How does a protein grip a surface built largely of oily side chains while still satisfying the glutamines and backbone groups among them? That is the problem posed by this site on hydroxymyristoyl-ACP dehydratase from Prevotellaceae. The binder is a nanobody, and each mutant is compared with the best design so far, called the baseline. All structures and binding changes here are computed predictions, not observations.

Target sequence: MKLLQSLYTIIEEKDDSFSIKLNAKHIIYQAHFPEKPITPGVCILQIIQELAEIKCHQKLQLDQVNNLKFVNPISPGDHQKLDVILNISENLNVKGYIKSDKIFTKFSILFKI

Starting binder, numbered sequentially rather than by an antibody scheme: EVQLVESGGGLVQPGGSLRLSCAASGFSFRFQVLIGWVRRAPGKGEELVAYILANIGFTDYADSVKGRFTISADISKNTAYLQMNSLRVEDTAVYYCAKLEIFNLGRPSHWGQGTLVTVSS

A model of the two together, with the target as the first chain:
Amino acid sequence: MKLLQSLYTIIEEKDDSFSIKLNAKHIIYQAHFPEKPITPGVCILQIIQELAEIKCHQKLQLDQVNNLKFVNPISPGDHQKLDVILNISENLNVKGYIKSDKIFTKFSILFKI
Amino acid sequence: EVQLVESGGGLVQPGGSLRLSCAASGFSFRFQVLIGWVRRAPGKGEELVAYILANIGFTDYADSVKGRFTISADISKNTAYLQMNSLRVEDTAVYYCAKLEIFNLGRPSHWGQGTLVTVSS
């Protein structure tokens, strides 16, 4: 099940990045939990996976999370437009970060085919 | 068919600890599936307190339980656990093990009958 076209849409794709927009009206932000809507960590992880799959032109399986640091929470009321920078190595280690005017997430995630 | 069977609830004093277990069948923790614990306190709605992607060990917690609760899983037993430490009266609730959908974390696809945790002096 994809979050693309549901939780987020792609505004622009560049060589090593995407500009995306979050759907602030998504059902995950309307749940009873939490008090202020924030993007859940597992959703951030899946966004990264889906964008990496686009860059690789193939499906990927999550193998290992080497680093995933949620530096700042992503609230769609405050920040709907985000840049996702992806550096994908030959062994499918995907390193990067998610930002706008500040960094929200830093990551290093190993995928496999 | 998916089944989730909770155990380990009971009566405990404030500051005490309990460990909840959730035996799952009909799907395997070896795959990328979300397992979580949802609680319902008297007169309140449902709260997702913790979840895990057992195959990679990814966990997250509600702010209300961070530092006190630990979710874990044993893939070989297809069983998830919730270690609850430093329990407070406000943790009193029925706790449900749930198979979660990433598309809607507030609405589990499956859950069990629940196990009651009462924190009272």

In the binder's CDR3 loop, Ile102 rests against target Leu3, Val42, Cys43 and Gln46, and Asn104 against target Ile27. How would binding shift with I102S+N104I? It is predicted to weaken greatly, and no reliable pose emerges. Serine probably cannot replace isoleucine's broad nonpolar contact, though either substitution could be responsible.

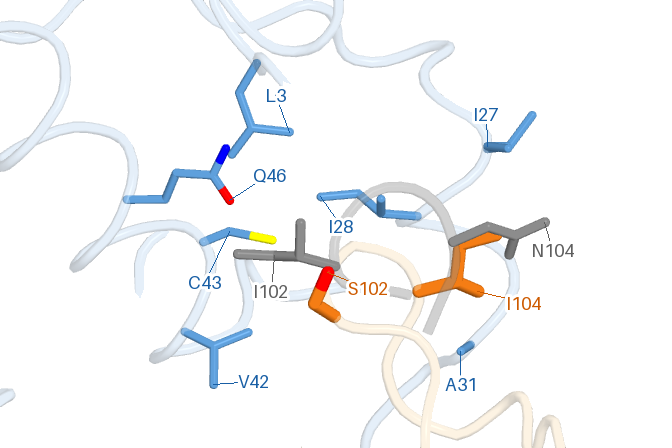
I102S+N104I is shown near target Leu3, Ile27, Val42 and Gln46, with old side chains gray, new ones orange and target residues blue. Throughout, dashed lines are the polar contacts of just the one model drawn; some don't hold up in repeat predictions, and the text doesn't count them.

Gln32 in CDR1 lies against target Leu62. Does the binder attach better after Q32A? No, it is predicted to attach far less well, with its placement uncertain. Alanine is probably too short to reach that leucine, and it lacks glutamine's polar tip.

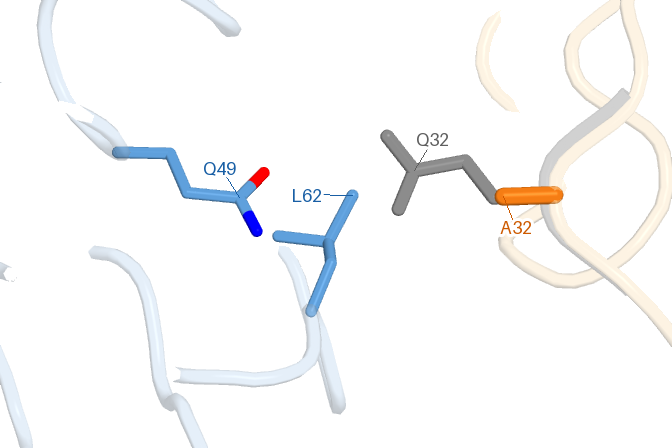
Q32A is laid onto the baseline pose beside target Gln49 and Leu62.

Ile56 in CDR2 also touches target Leu62, which lies in a strand. Should I56V be avoided? No, it boosts predicted binding, and this mutant becomes the baseline. Valine keeps that contact and adds target Val65, while binder Asp63 and Leu105 gain contacts with target Glu35 and Ile28, respectively. The smaller branched side chain may let the binder settle more snugly.

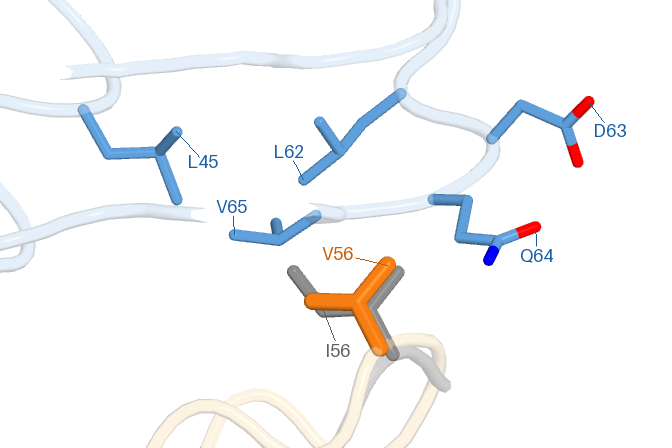
I56V is shown with target Leu45, Leu62 and Val65.

Asn55 in CDR2 grazes target Leu62, and Phe103 in CDR3 leans on target Met1 and Leu3. Which word fits binding after N55S+F103G, stronger or weaker? Stronger, in the prediction, so both substitutions join I56V in the baseline. Ser55 has no lasting partner, Gly103 only brushes target Met1, Leu3, His26, Ile27 and Ile28, and binder Asp63 leaves target Glu35. These contacts do not explain the gain, although shedding the ring may ease the loop's fit.

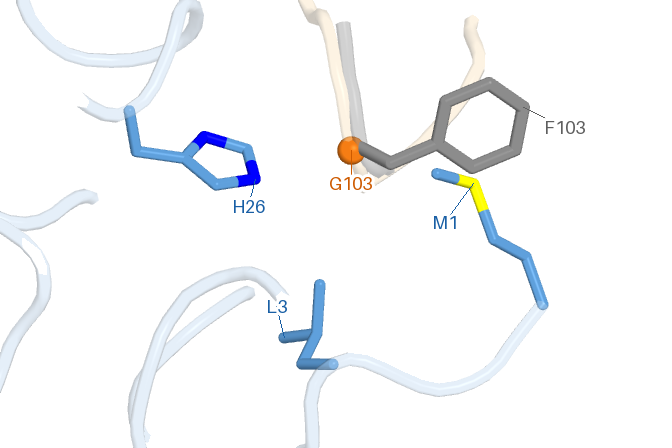
F103G is shown with target Met1, Leu3 and His26.

Imagine G103F+S109D, which replaces that lightly touching glycine and a CDR3 serine with no regular target contact. How would affinity compare? It is expected to be much lower than the baseline's. Phe103 meets target Met1, Leu3 and His26, and binder Phe58 gains target Leu45. However, binder Asn104 and Leu105 lose target Ile27 and Ile28, and a baseline hydrogen bond from binder Gln32 to target Gln49 disappears. The ring may displace its neighbors, though the new charge could also matter.

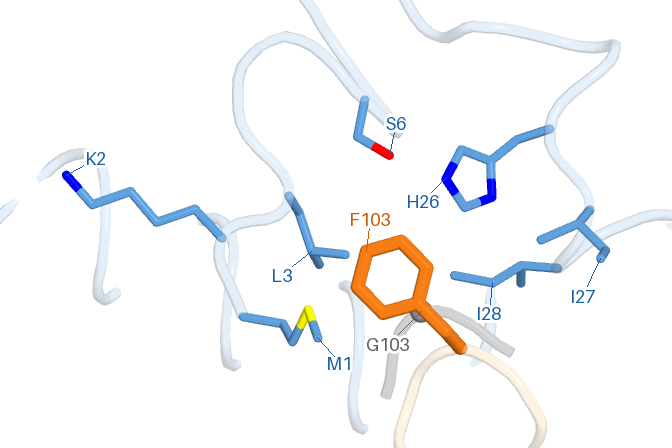
G103F is shown with target Met1, Leu3, His26, Ile27 and Ile28.

The baseline's Ser55 makes no consistent contact. How would S55N shift binding? It would probably not shift, by the prediction, so serine stays. Asparagine forms a hydrogen bond to the backbone of target Leu62, perhaps merely trading one with water. This neutral reversal points to F103G as the source of the earlier gain.

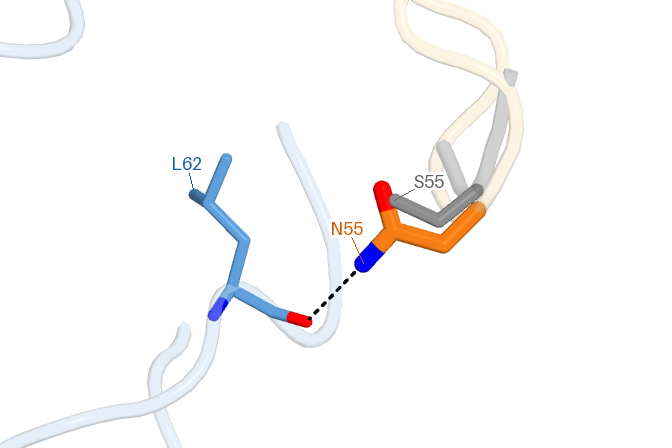
S55N is shown beside target Leu62.

Phe31 in CDR1 has no lasting hold on the target. Can you say whether the binder attaches better after F31D? No, predicted binding is about as before, and the baseline stands. Aspartate finds no partner either, which probably explains why such a large chemical change is tolerated.

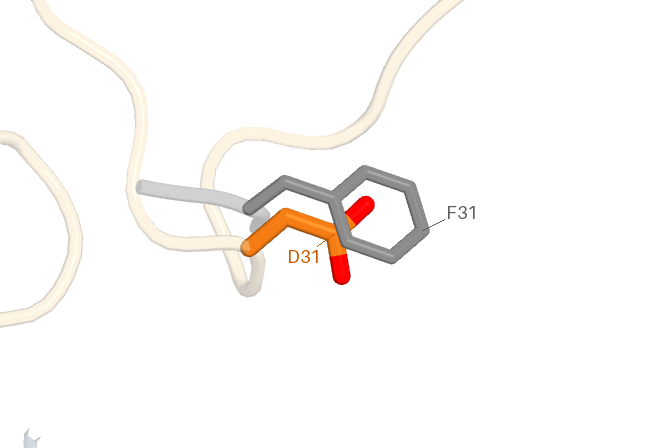
F31D is shown with no target residue close enough to draw.

Leu53 in CDR2 skims target Val42, Leu45 and Leu62, while Leu105 in CDR3 sits against target Ile28 and Pro40. Should L53Q+L105I be avoided? Yes, predicted binding drops sharply, leaving no dependable pose. Glutamine brings a polar group to an oily patch, and isoleucine branches closer to the backbone than leucine does; either could spoil the fit.

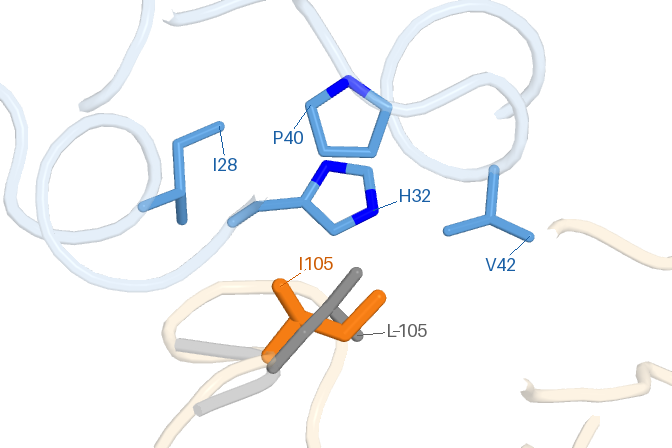
L105I is shown with target Ile28, His32, Pro40 and Val42.

L105Y changes only the leucine that touches target Ile28 and Pro40. Is binding stronger or weaker? Much weaker, as modelled. There is no trustworthy pose to inspect, but a rigid ring with a hydroxyl may be too long or too polar for this spot.

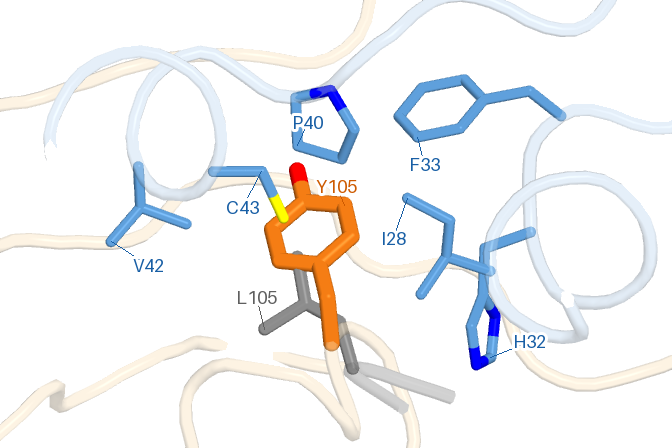
L105Y is shown with target Ile28, His32, Phe33 and Pro40.

Tyr51 in CDR2 presses on target Val42 and hydrogen-bonds to its backbone, while Gly106 in CDR3 just reaches target Ala31. How would the affinity of a Y51F+G106A mutant compare? It is computed to be far below the baseline's. Phe51 still touches Val42 but cannot make the bond, and Ala106 meets target His32. The missing hydroxyl is a plausible cause, although alanine could also constrain the loop.

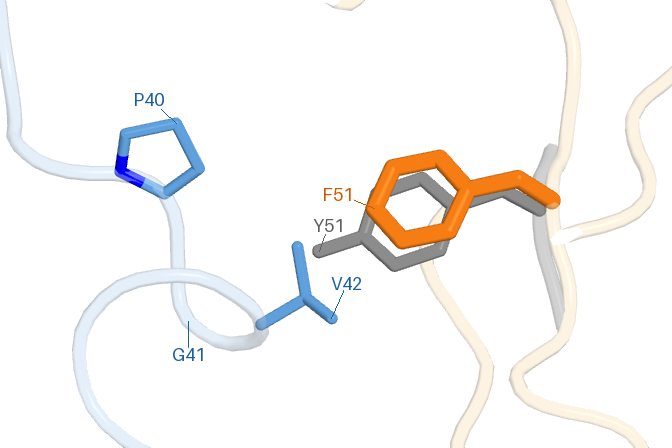
Y51F is shown with target Pro40, Gly41 and Val42.

Binder Ile102 bridges target Leu3 and the helix bearing Val42, Cys43 and Gln46. What would I102W do to binding? It would weaken it severely, according to the prediction. The binder cannot be placed with confidence, and tryptophan's double ring may simply exceed the space that isoleucine fills.

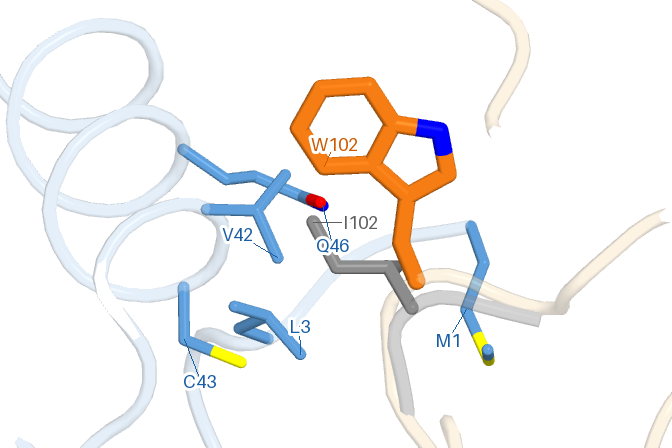
I102W is shown with target Leu3, Val42, Cys43 and Gln46.

Binder Gln32 bonds to target Gln49 and touches Leu62, while binder Leu105 covers target Ile28 and Pro40. Does Q32I+L105I attach better? No, it is predicted to attach much less well, without a settled pose. Isoleucine's side chain cannot make glutamine's hydrogen bond, but L105I again comes paired, so its share remains unknown.

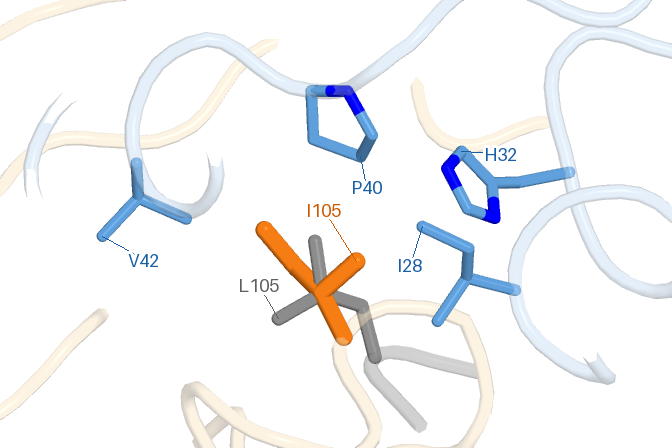
L105I is drawn among target Ile28, His32, Pro40 and Val42.

Q32L+L34V replaces the same glutamine along with CDR1's Leu34, which touches target Val42. Should it be avoided? Yes, computed binding falls steeply and the pose is unresolved. Leucine is about glutamine's size but lacks its amide, while valine shortens the reach toward the target helix. Either loss may count.

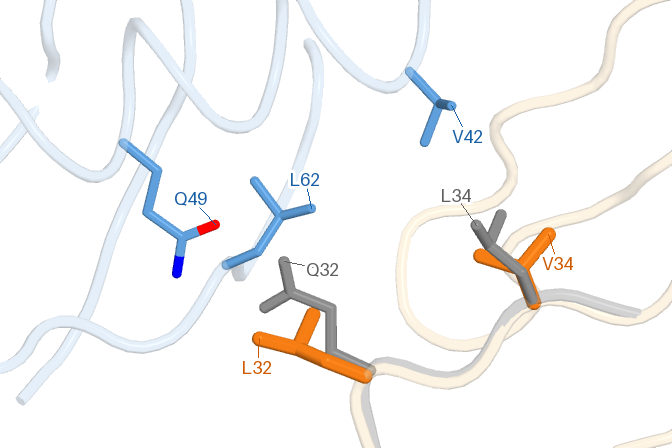
Q32L+L34V is laid onto the baseline pose near target Val42, Gln49 and Leu62.

L105S puts a small side chain where leucine meets target Ile28 and Pro40. Which describes its binding, stronger or weaker? Weaker, by a wide predicted margin, and no clear pose results. Serine probably leaves these nonpolar residues poorly covered.

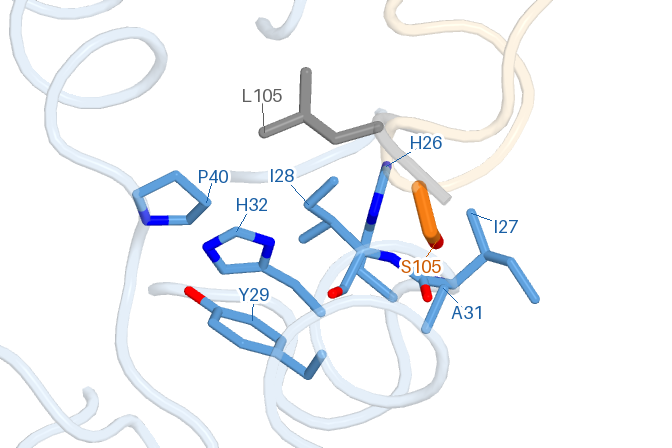
L105S is laid onto the baseline pose near target Ile28, His32 and Pro40.

Suppose Y51I+G103L replaces both the tyrosine bonded to target Val42 and the glycine that skirts target Met1 and nearby residues. How would affinity compare? Predicted affinity is much lower. Ile51 loses steady contact, Leu103 touches target Met1 and Ile28, and the binder shifts. Its Gln32 leaves target Gln49 and Leu62, and its Ile102 leaves target Leu3. A lost anchor, added bulk or both could drive the movement.

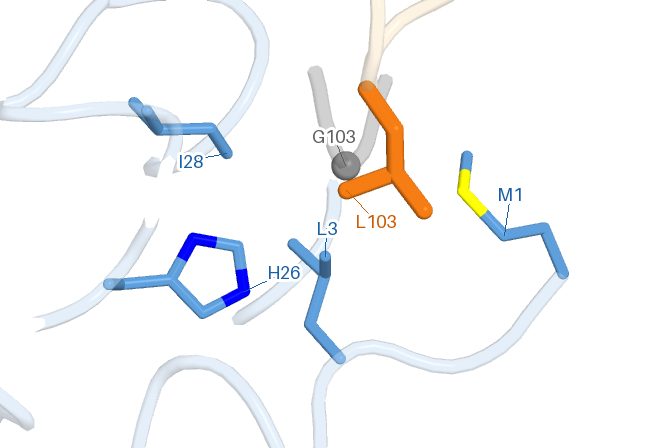
G103L is shown with target Met1, Leu3, His26 and Ile28.

How would binding shift with L105D, at the leucine facing target Ile28 and Pro40? It is expected to weaken greatly, with no convincing pose. Burying a carboxylate against these side chains would probably cost it its water without offering a compensating charge.

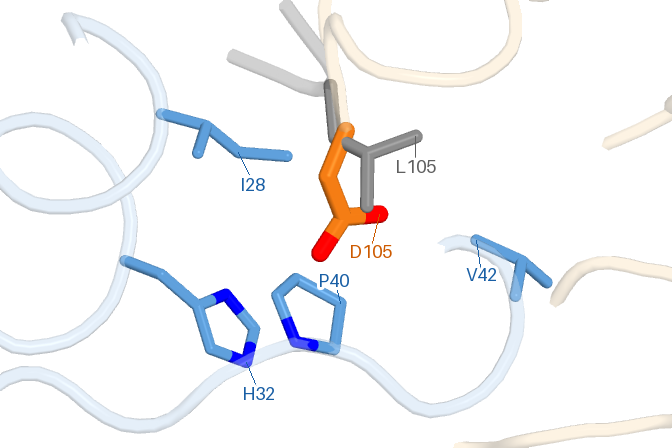
L105D is shown with target Ile28, His32, Pro40 and Val42.

Binder Ile102 nestles between target Leu3 and the Val42 helix, and neighboring Gly103 makes only glancing contacts. Does the binder attach better after I102M+G103Y? No, modelled binding is far poorer and the arrangement is uncertain. Flexible methionine may fill the space less well than branched isoleucine, and tyrosine may crowd the loop; this mutant cannot separate the two.

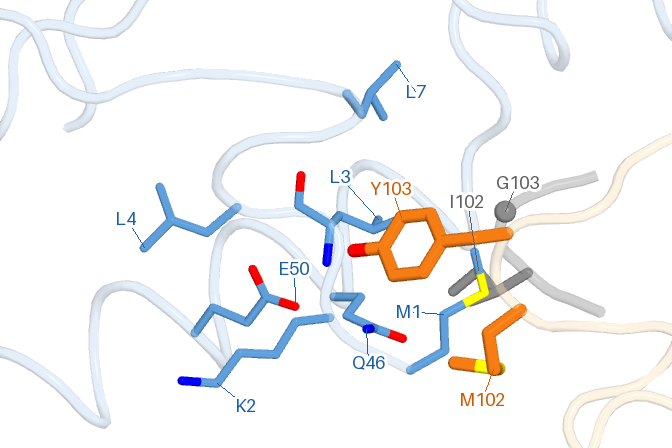
I102M+G103Y is laid onto the baseline pose near target Met1, Leu3, Leu7 and Gln46.

Binder Val56 rests on target Leu62 and Val65. Should V56W be avoided? Yes, predicted binding drops heavily, and no firm pose is found. With valine ahead of isoleucine and tryptophan far behind, space beside this strand appears limited.

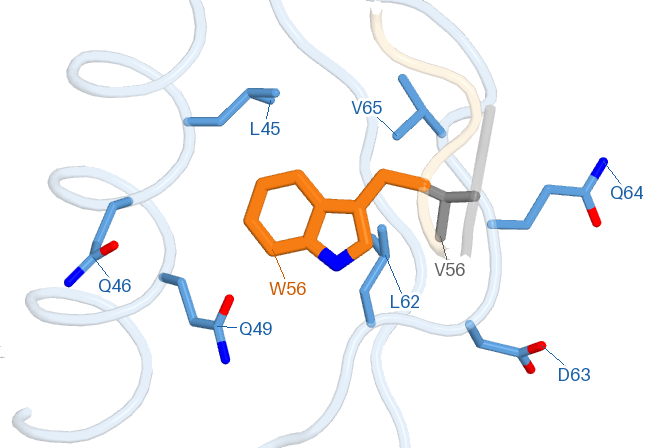
V56W is shown with target Leu45, Gln49, Leu62 and Val65.

Binder Leu53 only lightly touches target Val42, Leu45 and Leu62. Is binding stronger or weaker with L53F? Far weaker, in the prediction. The ring makes fuller contact with Val42 and Leu45, but binder Tyr51 loses its hydrogen bond to the target backbone. The extra bulk may push that polar pair out of alignment.

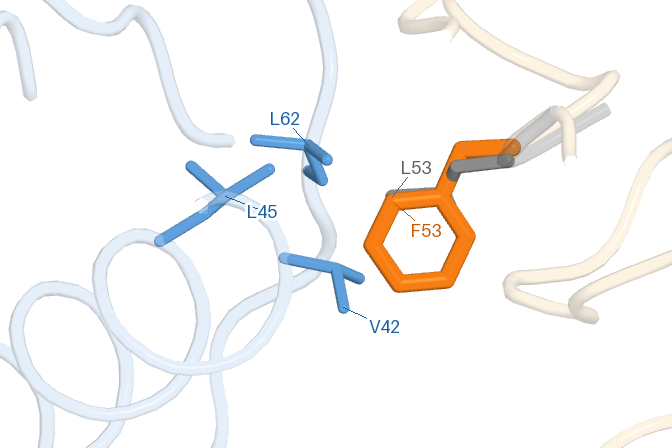
L53F is shown with target Val42, Leu45 and Leu62.

The best design in the series is N55S+I56V+F103G. It is predicted to bind far better than the start, with moderate confidence in its modelled interface.

Its sequence: EVQLVESGGGLVQPGGSLRLSCAASGFSFRFQVLIGWVRRAPGKGEELVAYILASVGFTDYADSVKGRFTISADISKNTAYLQMNSLRVEDTAVYYCAKLEIGNLGRPSHWGQGTLVTVSS

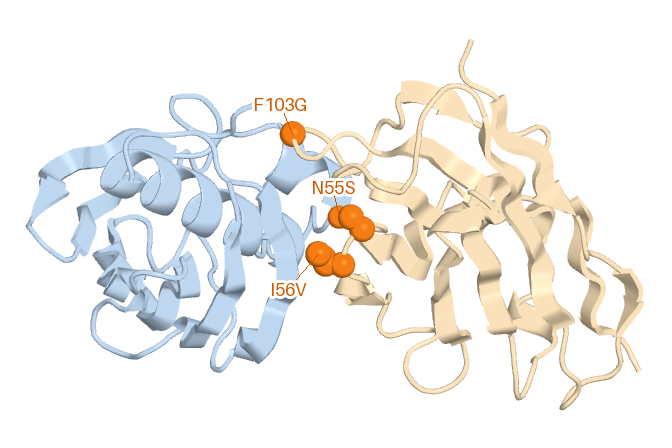
The whole complex is shown with the target pale blue, the binder pale orange and the side chains that differ from the start as orange spheres.

For this target, the predictions favor closely fitted nonpolar side chains supported by well-placed hydrogen bonds. Binder Leu34, Tyr51, Phe58 and Ile102 surround target Val42, with Phe58, never varied here, also reaching target Gly41, Leu68 and Phe70. Binder Asn104 touches target Ile27, and binder Leu105 covers target Ile28 and Pro40, where leucine does much better than tyrosine, serine or aspartate. The polar links call for tyrosine at binder position 51, facing the backbone of target Val42, and glutamine at 32, facing target Gln49.

The predictions also favor restraint in size, with valine at binder position 56 and glycine at 103, while positions 31 and 55 tolerate the alternatives tried. They argue against large rings at 53, 56, 102 and 103, against polarity or charge at 105, and against extra packing that comes at the expense of either hydrogen bond.